The target was a lipase from Bacillaceae.

Target sequence: MMRIEPLFYRPLALDLLYACVLAYKQYAQGGTFDVPEGYRLIKSFKASAVGVQEWFGFILESDDSIVIAFRGTQSEADWIADARIRQRPYPYNQQAGLVHEGFLAVYESCRDEIFETYQSLTPKPLYITGHSLGGALAALHALDVATNASFPEVTMYNYGAPRVGDPQFVQTYTNLVSNSRCFVNTTDTVPKIPPKRLYSPSTKQTIYYDQDPLQLSFTIQTGSTIGNHNPQTYSVGIWMMSDYPILVQK

Starting nanobody (VHH), numbered sequentially along the chain: QVQLQESGGGLVQAGGSLRLSCAASGTLDSDSLAGWYRQAPGKERELVAGITYDGITDYADSVKGRFTISRDNAKNTVYLQMNSLKPEDTAVYYCAVREMEEGILRISTEYWGQGTQVTVSS

Predicted starting complex, target first:
């Protein structure tokens, strides 16, 4: 049975993008941020990005929803752009192929605390989000949750996210995380790294990366690389972009 | 809750110009979006221009190059400069603001003005 749905839910996309902004505010304010009305802060968590524990996100709960946001790092844009290309097996699903070693290391540093927190919650729809590096962490988390947790619904919306893993990772992700949307400004360089194919001199092997096939794009040129990647640019771009109806198999 | 008041509408001949203004009742936060919708009789409302607090803009294809959105954050005011007006631009124009701070997963987070009529005669 087929039903008509929008390509994405615009209020949800803008609200989850704001959750990404709150994660940047958490970091900038030393761990605190203004919790939205109707929500409780369940957990603030740290992760180790460059050998130092930093505030990297939070879990919020309302009467009907759980929201987790992973922080990106604009101050670490060179870290992402340096494109450390080495990959490791994804440890949380045996069929999921290879993922970026650096993104995985950050996720591993906070993963167990997040799952312990979930054990204390009544299952509700879970919304997973992140901008930039946080968008990569959100994708890693979404597959982990789809494999190893029991939420009634799992939704992942991310913004300006780099490529996370190889073609096998993307195939496994797509099969298991059905309610996933990746928003991309076509002038943003971060979603284009790491390249889909490159040679690794250290391993003497070709390294492959791929991206979620359902990428939703808009085009805004701000005149700078930082501006084209900025969450605010994503906000107006998503507000203006088409959510044309699609047929979805029930 | 923010209240919005539009002004500057009216009757103008094709090829002419109008400037719409939208005054907000209070200070808009630094993450807010502001924009202009229009609705012609018998048609759905469409968002024709949007602007971030820091001045990043986007436009519907139908108005690109003719309309310019701007905002003055000190005055809590948003403007739409409409040039080279066509009869097809005839509509009620509504100012809208989306306050990003008010809630996550809230269905209705946009505030709307009462609208101002723009009529473009041939």
């Amino acid at each position: 049975m087929m039903r008509i749905e929008p390509l994405f839910y615009r209020p949800l996309a803008l609200d989850l993008l704001y959750a990404c902004v709150l994660a940047y505010k958490q970091y900038a304010q030393g761990g605190t941020f203004d919790v939205p009305e109707g929500y409780r802060l369940i957990k603030s968590f740290k992760a180790s990005a460059v050998g130092v524990q930093e505030w990297f996100g939070f879990i919020l709960e309302s009467d009907d929803s759980i929201v987790i946001a992973f922080r990106g790092t604009q101050s670490e844009a060179d870290w992402i752009a340096d494109a450390r290309i080495r990959q490791r097996p994804y440890p949380y699903n045996q069929q999921a192929g290879l993922v970026h070693e650096g993104f995985l290391a950050v996720y591993e540093s906070c993963r167990d605390e997040i799952f312990e927190t979930y054990q204390s919650l009544t299952p509700k729809p879970l919304y997973i989000t992140g901008h930039s590096l946080g968008g990569a962490l959100a994708a890693l988390h979404a597959l982990d949750v789809a494999t190893n947790a029991s939420f009634p619904e799992v939704t992942m919306y991310n913004y300006g996210a780099p490529r996370v893993g190889d073609p096998q990772f993307v195939q496994t992700y797509t099969n298991l995380v059905s309610n996933s949307r990746c928003f991309v400004n076509t002038t943003d360089t971060v979603p284009k790294i790491p390249p889909k194919r490159l040679y690794s001199p250290s391993t003497k092997q070709t390294i492959y990366y791929d991206q979620d096939p359902l990428q939703l794009s808009f085009t805004i040129q701000t005149g700078s690389t930082i501006g084209n990647h900025n969450p605010q640019t994503y906000s107006v771009g998503i507000w203006m972009m088409s959510d044309y109806p699609i047929l979805v198999q029930k | 809750q923010v209240q919005l008041q539009e002004s500057g509408g009216g009757l103008v001949q094709a090829g002419g110009s109008l400037r719409l203004s939208c005054a907000a009742s209070g200070t808009l936060d630094s993450d807010s979006l502001a924009g202009w919708y229009r609705q012609a009789p018998g048609k759905e409302r469409e968002l024709v221009a949007g602007i971030t607090y820091d001045g990043i803009t986007d436009y519907a294809d139908s108005v690109k190059g003719r309309f310019t959105i701007s905002r003055d954050n000190a005055k809590n005011t948003v403007y739409l400069q409409m040039n080279s007006l066509k009869p097809e631009d005839t509509a009620v124009y509504y100012c809208a603001v989306r306050e990003m701070e008010e809630g996550i997963l809230r269905i209705s987070t946009e505030y709307w003005g009462q609208g101002t009529q723009v009529t473009v005669s041939s």

All structures and binding effects described here were predicted by computation, and none was measured.

## Trial 1: I107L

In terms of predicted binding, I107L was neither a gain nor a loss relative to the reference, the best design so far, which at this point was the starting nanobody. I107, in the binder's CDR3, only grazed target P11, and leucine made no lasting contact. A side chain so little engaged probably had little to lose from a change of shape. The mutation was not kept.

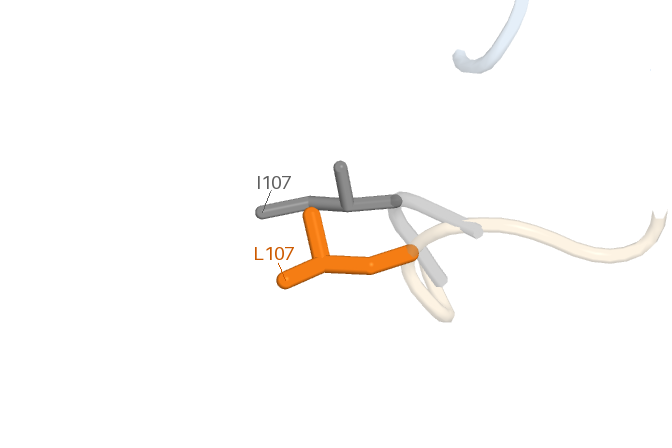
Close-up of I107L, with the old side chain gray and the new one orange; target residues, blue in these views, are here too distant to be drawn. Each close-up shows one of several predicted models, with close polar atoms joined by dashes; the text counts only contacts that most of the models share.

## Trial 2: E102S

The E102S variant's affinity for the target was estimated to be higher than that of the reference. The CDR3 glutamate had lain at the margin of the interface, brushing target E37, whereas serine had no steady partner. Serine thus added no contact to account for the gain, but removing a negative charge near another may have relieved repulsion. This variant became the reference.

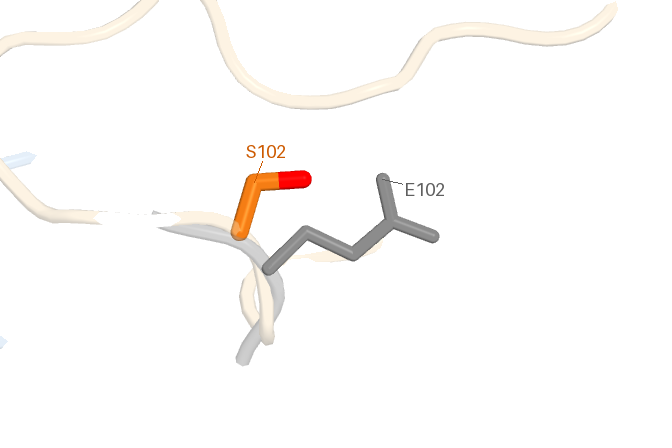
Close-up of E102S, with no target residue near enough to be drawn.

## Trial 3: I56S+A96I

Our model estimated that I56S+A96I greatly diminished binding. In CDR2, I56 had rested against target Q232 and T233, and the smaller, polar serine retained only T233. In CDR3, isoleucine at position 96 packed against target W239, which alanine had scarcely reached. Elsewhere, binder D54 met target Q232 and binder I104 met target Y18, while binder E101 came close to the like-charged target D34.

Lost nonpolar surface at 56, crowding at 96 or the new repulsion could each have outweighed the added contacts. Neither mutation was tested alone, and both were discarded.

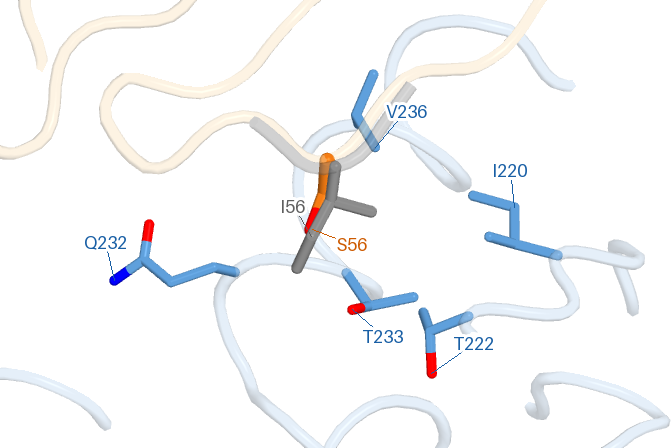
Close-up of I56S with target I220, T222, Q232, T233 and V236.

## Trial 4: I56L+I104L

When I56L+I104L was compared with the reference, its predicted binding was judged far worse. Leucine at 56 preserved the contacts with target Q232 and T233. In CDR3, I104 had packed against target D15, A19, P36 and Y39 and formed a backbone hydrogen bond to Y39. Leucine there lost both the A19 contact and the hydrogen bond.

Leucine matches isoleucine in size but branches farther from the backbone, so it can fit the same site differently. The lost contacts pointed to position 104, although an effect at 56 could not be excluded. The reference was retained.

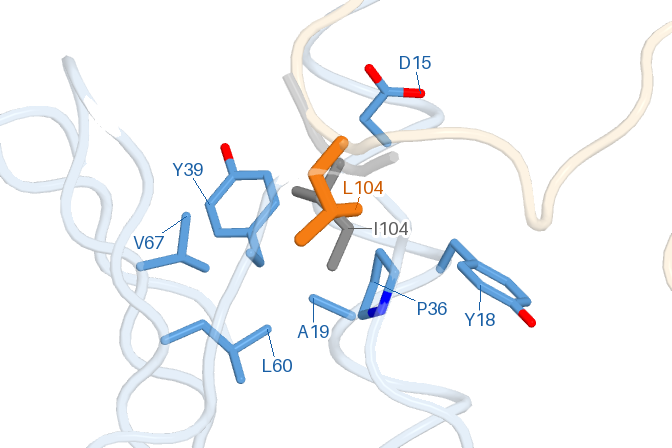
Close-up of I104L with target residues including D15, A19, P36 and Y39.

## Trial 5: G50Y+R106N

Under G50Y+R106N, the interface with the target was predicted to become much weaker. No reliable bound arrangement emerged, so the new residues' contacts were unknown. In the reference, G50 of CDR2 lay just within reach of target V236, W239 and M240, and R106 of CDR3 made a backbone hydrogen bond to target D15.

A glycine facing a helix may leave too little room for a tyrosine ring. Replacing arginine also removed a positive charge near the acidic D15. Either change could have been responsible, and neither was kept.

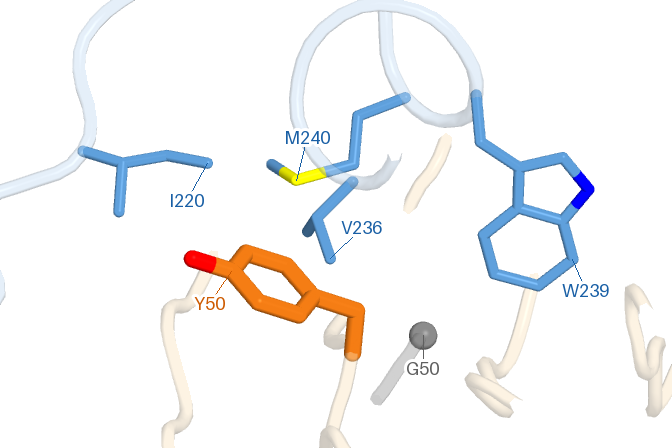
Close-up of G50Y with target I220, V236, W239 and M240.

## Trial 6: L33E+S108A

In terms of predicted binding, L33E+S108A was a large step backward from the reference. Here too, the binder could not be placed with confidence. L33, in CDR1, had packed against target S235, V236 and W239, a largely nonpolar patch where burying a carboxylate would be costly. S108, in CDR3, had formed a hydrogen bond to target D15, and alanine lacks the hydroxyl for such a side-chain bond. The two likely costs could not be separated, and the pair was dropped.

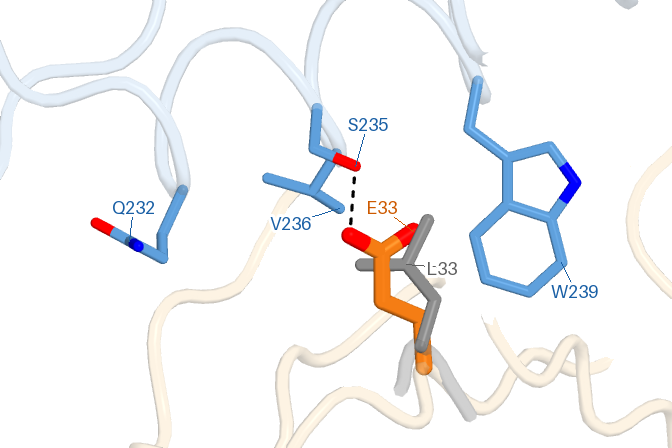
Close-up of L33E with target Q232, S235, V236 and W239.

## Trial 7: R98I+E101G

The affinity of the R98I+E101G variant was estimated to exceed that of the reference. Both positions lie in CDR3. R98 had formed a salt bridge with target D15 in the starting design, but in the reference it only packed against target L14 and W239. Isoleucine kept the W239 contact. E101 had no steady partner, and glycine there lightly touched target Y18. The binder's framework residue Y37 also gained a hydrogen bond to W239, while binder I104 lost its packing against D15.

An uncharged, nonpolar side chain may have suited the tryptophan better, and losing E101 may have eased repulsion from target D34. Without either being credited alone, both mutations entered the reference.

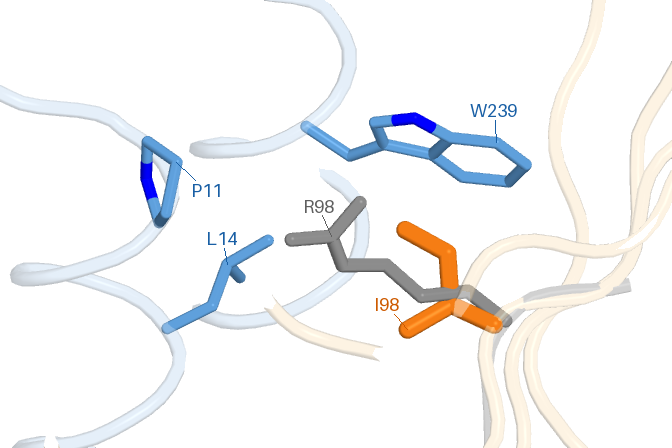
Close-up of R98I with target P11, L14 and W239.

## Trial 8: L105G+S108T

Our model estimated that L105G+S108T boosted binding. L105, in CDR3, had packed against target L12, L16, Y39, V67 and Y127 and made a backbone hydrogen bond to D15. Glycine gave up all of this except a glancing contact with Y39. Threonine at 108, however, kept serine's hydrogen bond to D15, added another through its backbone and packed against target Y18.

The rest of CDR3 shifted as well. Binder A96 now packed against target W239, binder R106 against target P11, and binder M100 against target L22 in place of L14. Binder I104 left target A19 and P36, while binder I107 now lay against target D15, Y18, P36 and Y39.

Glycine's flexibility and threonine's extra methyl group may together have let the loop settle differently, showing that a well-packed residue need not be indispensable. The pair was carried forward.

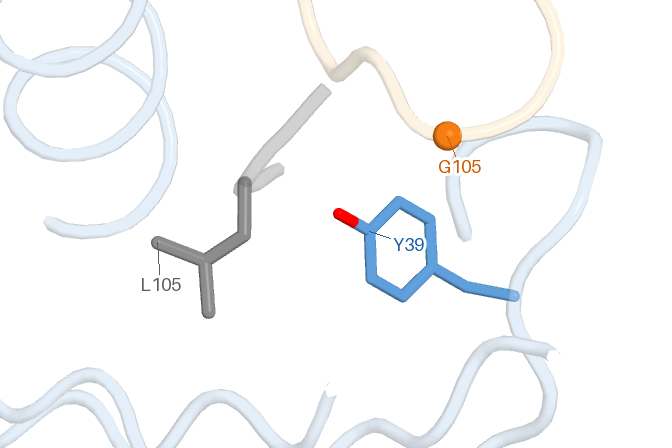
Close-up of L105G with target Y39, the old binder laid onto the new pose.

## Trial 9: G105S

Set against the reference, the G105S variant was judged equivalent in predicted binding. Serine, like glycine, only skimmed target Y39. The rearranged loop apparently tolerated a small side chain here and did not strictly require glycine's flexibility. G105 was retained.

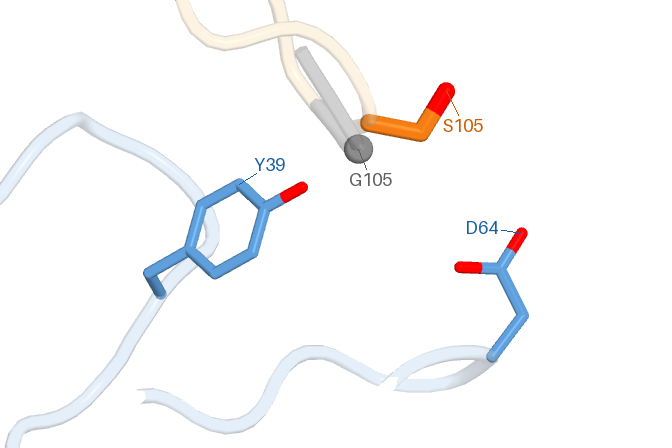
Close-up of G105S with target Y39 and D64.

## Trial 10: M100G+I107L

Under M100G+I107L, the interface was expected to become neither stronger nor weaker. M100 had packed against target Y18 and L22, whereas glycine made only slight contact with Y18. Leucine at 107 lost Y18 but preserved isoleucine's backbone hydrogen bond to target D15 and its packing against D15, P36 and Y39. Binder D31 also lost a hydrogen bond to target Q232.

The contacts did not explain why these losses cost so little, though they suggested that methionine was dispensable. The reference was unchanged.

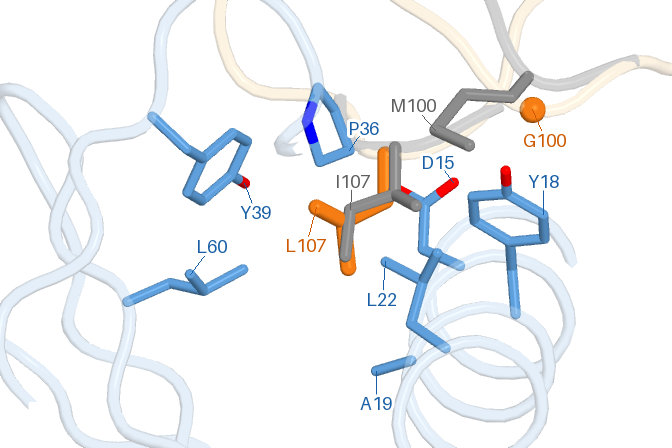
Close-up of M100G+I107L with target residues including D15, Y18, L22, P36 and Y39.

## Trial 11: S102R

In terms of predicted binding, S102R neither improved on the reference nor fell behind it. Serine by now grazed target E37, and arginine did no more, forming no salt bridge. Together with trial 2, this suggested that removing the negative charge at this marginal position mattered more than supplying a positive one. Serine stayed.

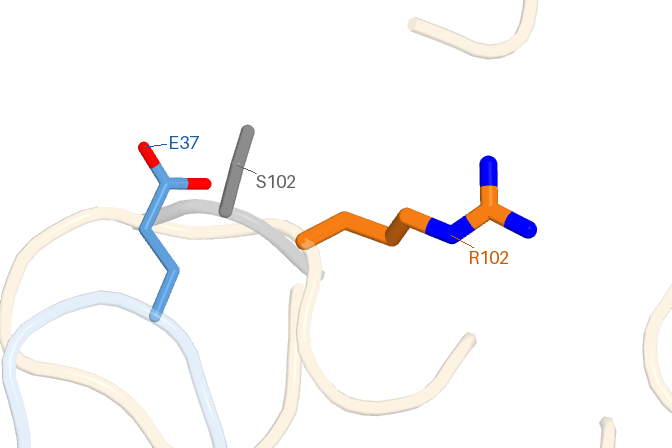
Close-up of S102R with target E37.

## Trial 12: T52I

The T52I variant's affinity was estimated to be lower than that of the reference. In CDR2, both threonine and isoleucine packed against target Q232 and V236. The losses appeared elsewhere: binder I56 no longer packed against target T233, nor binder R106 against target P11 and D15. Replacing a hydroxyl with a bulkier ethyl group may have nudged the whole nanobody, loosening even distant contacts. The mutation was rejected.

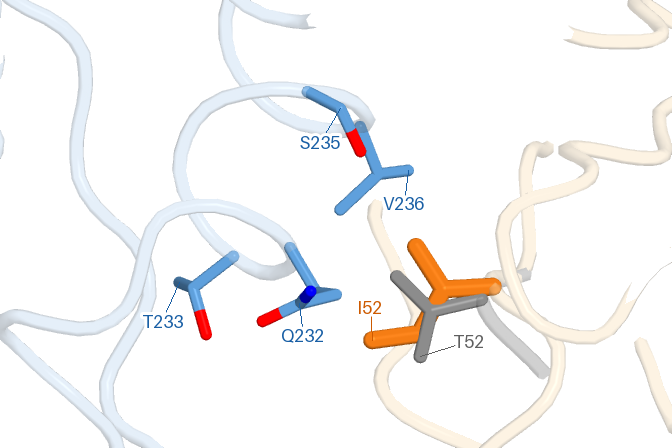
Close-up of T52I with target Q232, T233, S235 and V236.

## Trial 13: Y59F

Our model estimated that Y59F left binding essentially unchanged. This CDR2 residue made only fleeting contact with target M240, with or without its hydroxyl, which therefore seemed to contribute little. Binder G105 gained a backbone hydrogen bond to target Y39 without evident benefit. Tyrosine was kept.

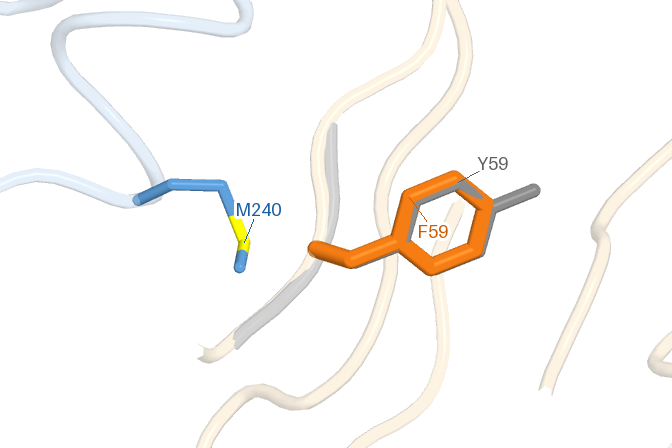
Close-up of Y59F with target M240.

## Trial 14: M100I+I107R

The M100I+I107R variant was assessed against the reference, and its predicted binding was judged worse. Isoleucine at 100 kept target Y18 and exchanged L22 for L14. Arginine at 107 held none of isoleucine's contacts, including the backbone hydrogen bond to target D15. Binder A96 and R106 lost their packing, while binder I56 regained target Q232 and binder I104 regained target A19 and P36.

CDR3 seemed to have slipped partly back toward its earlier arrangement, plausibly because a charged side chain suited the nonpolar site around P36 and Y39 poorly. A contribution from M100I remained possible, and neither mutation was kept.

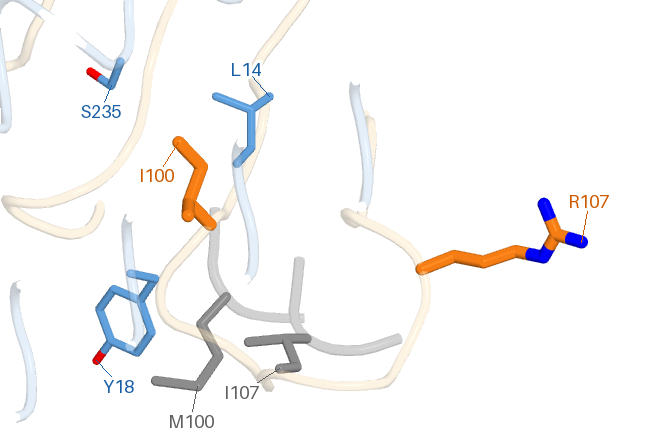
Close-up of M100I+I107R with target L14, Y18 and S235, the old binder laid onto the new pose.

## The final design

The best design was the one from trial 8, carrying R98I+E101G+E102S+L105G+S108T, all in CDR3. It was predicted to bind far better than the starting nanobody, with a confidently modelled interface.

Final sequence: QVQLQESGGGLVQAGGSLRLSCAASGTLDSDSLAGWYRQAPGKERELVAGITYDGITDYADSVKGRFTISRDNAKNTVYLQMNSLKPEDTAVYYCAVIEMGSGIGRITTEYWGQGTQVTVSS

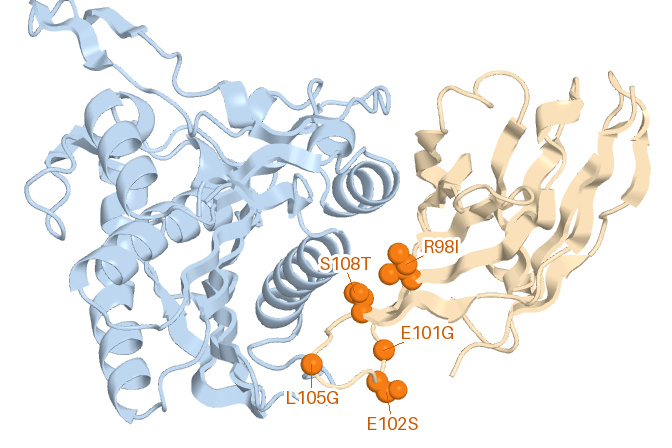
The final complex, with the target pale blue, the binder pale orange and the side chains that differ from the start as orange spheres.

## What the target wants from a binder

The predictions favored a binder that covered two helical patches. On the first, target W239 was surrounded by binder L33, Y37, L47, A96 and I98, mostly nonpolar side chains, with Y37 adding a hydrogen bond. Beside it, binder T52, I56 and D58 covered target Q232, T233, V236 and M240. On the second, target D15 took a salt bridge from binder R106 and hydrogen bonds from I107 and T108. A branched nonpolar residue at 107 suited target P36 and Y39, a small residue sufficed at 105, and binder D31 paired with target K25 at the edge.

The predictions disfavored glutamate at binder position 102 and the added bulk of isoleucine at 52. With less certainty, because the mutations came in pairs, they also argued against charge at 33, 101 or 107, large side chains at 50 or 96, replacing I56 or R106, and losing the hydroxyl at 108. Positions 59 and probably 100 were more forgiving.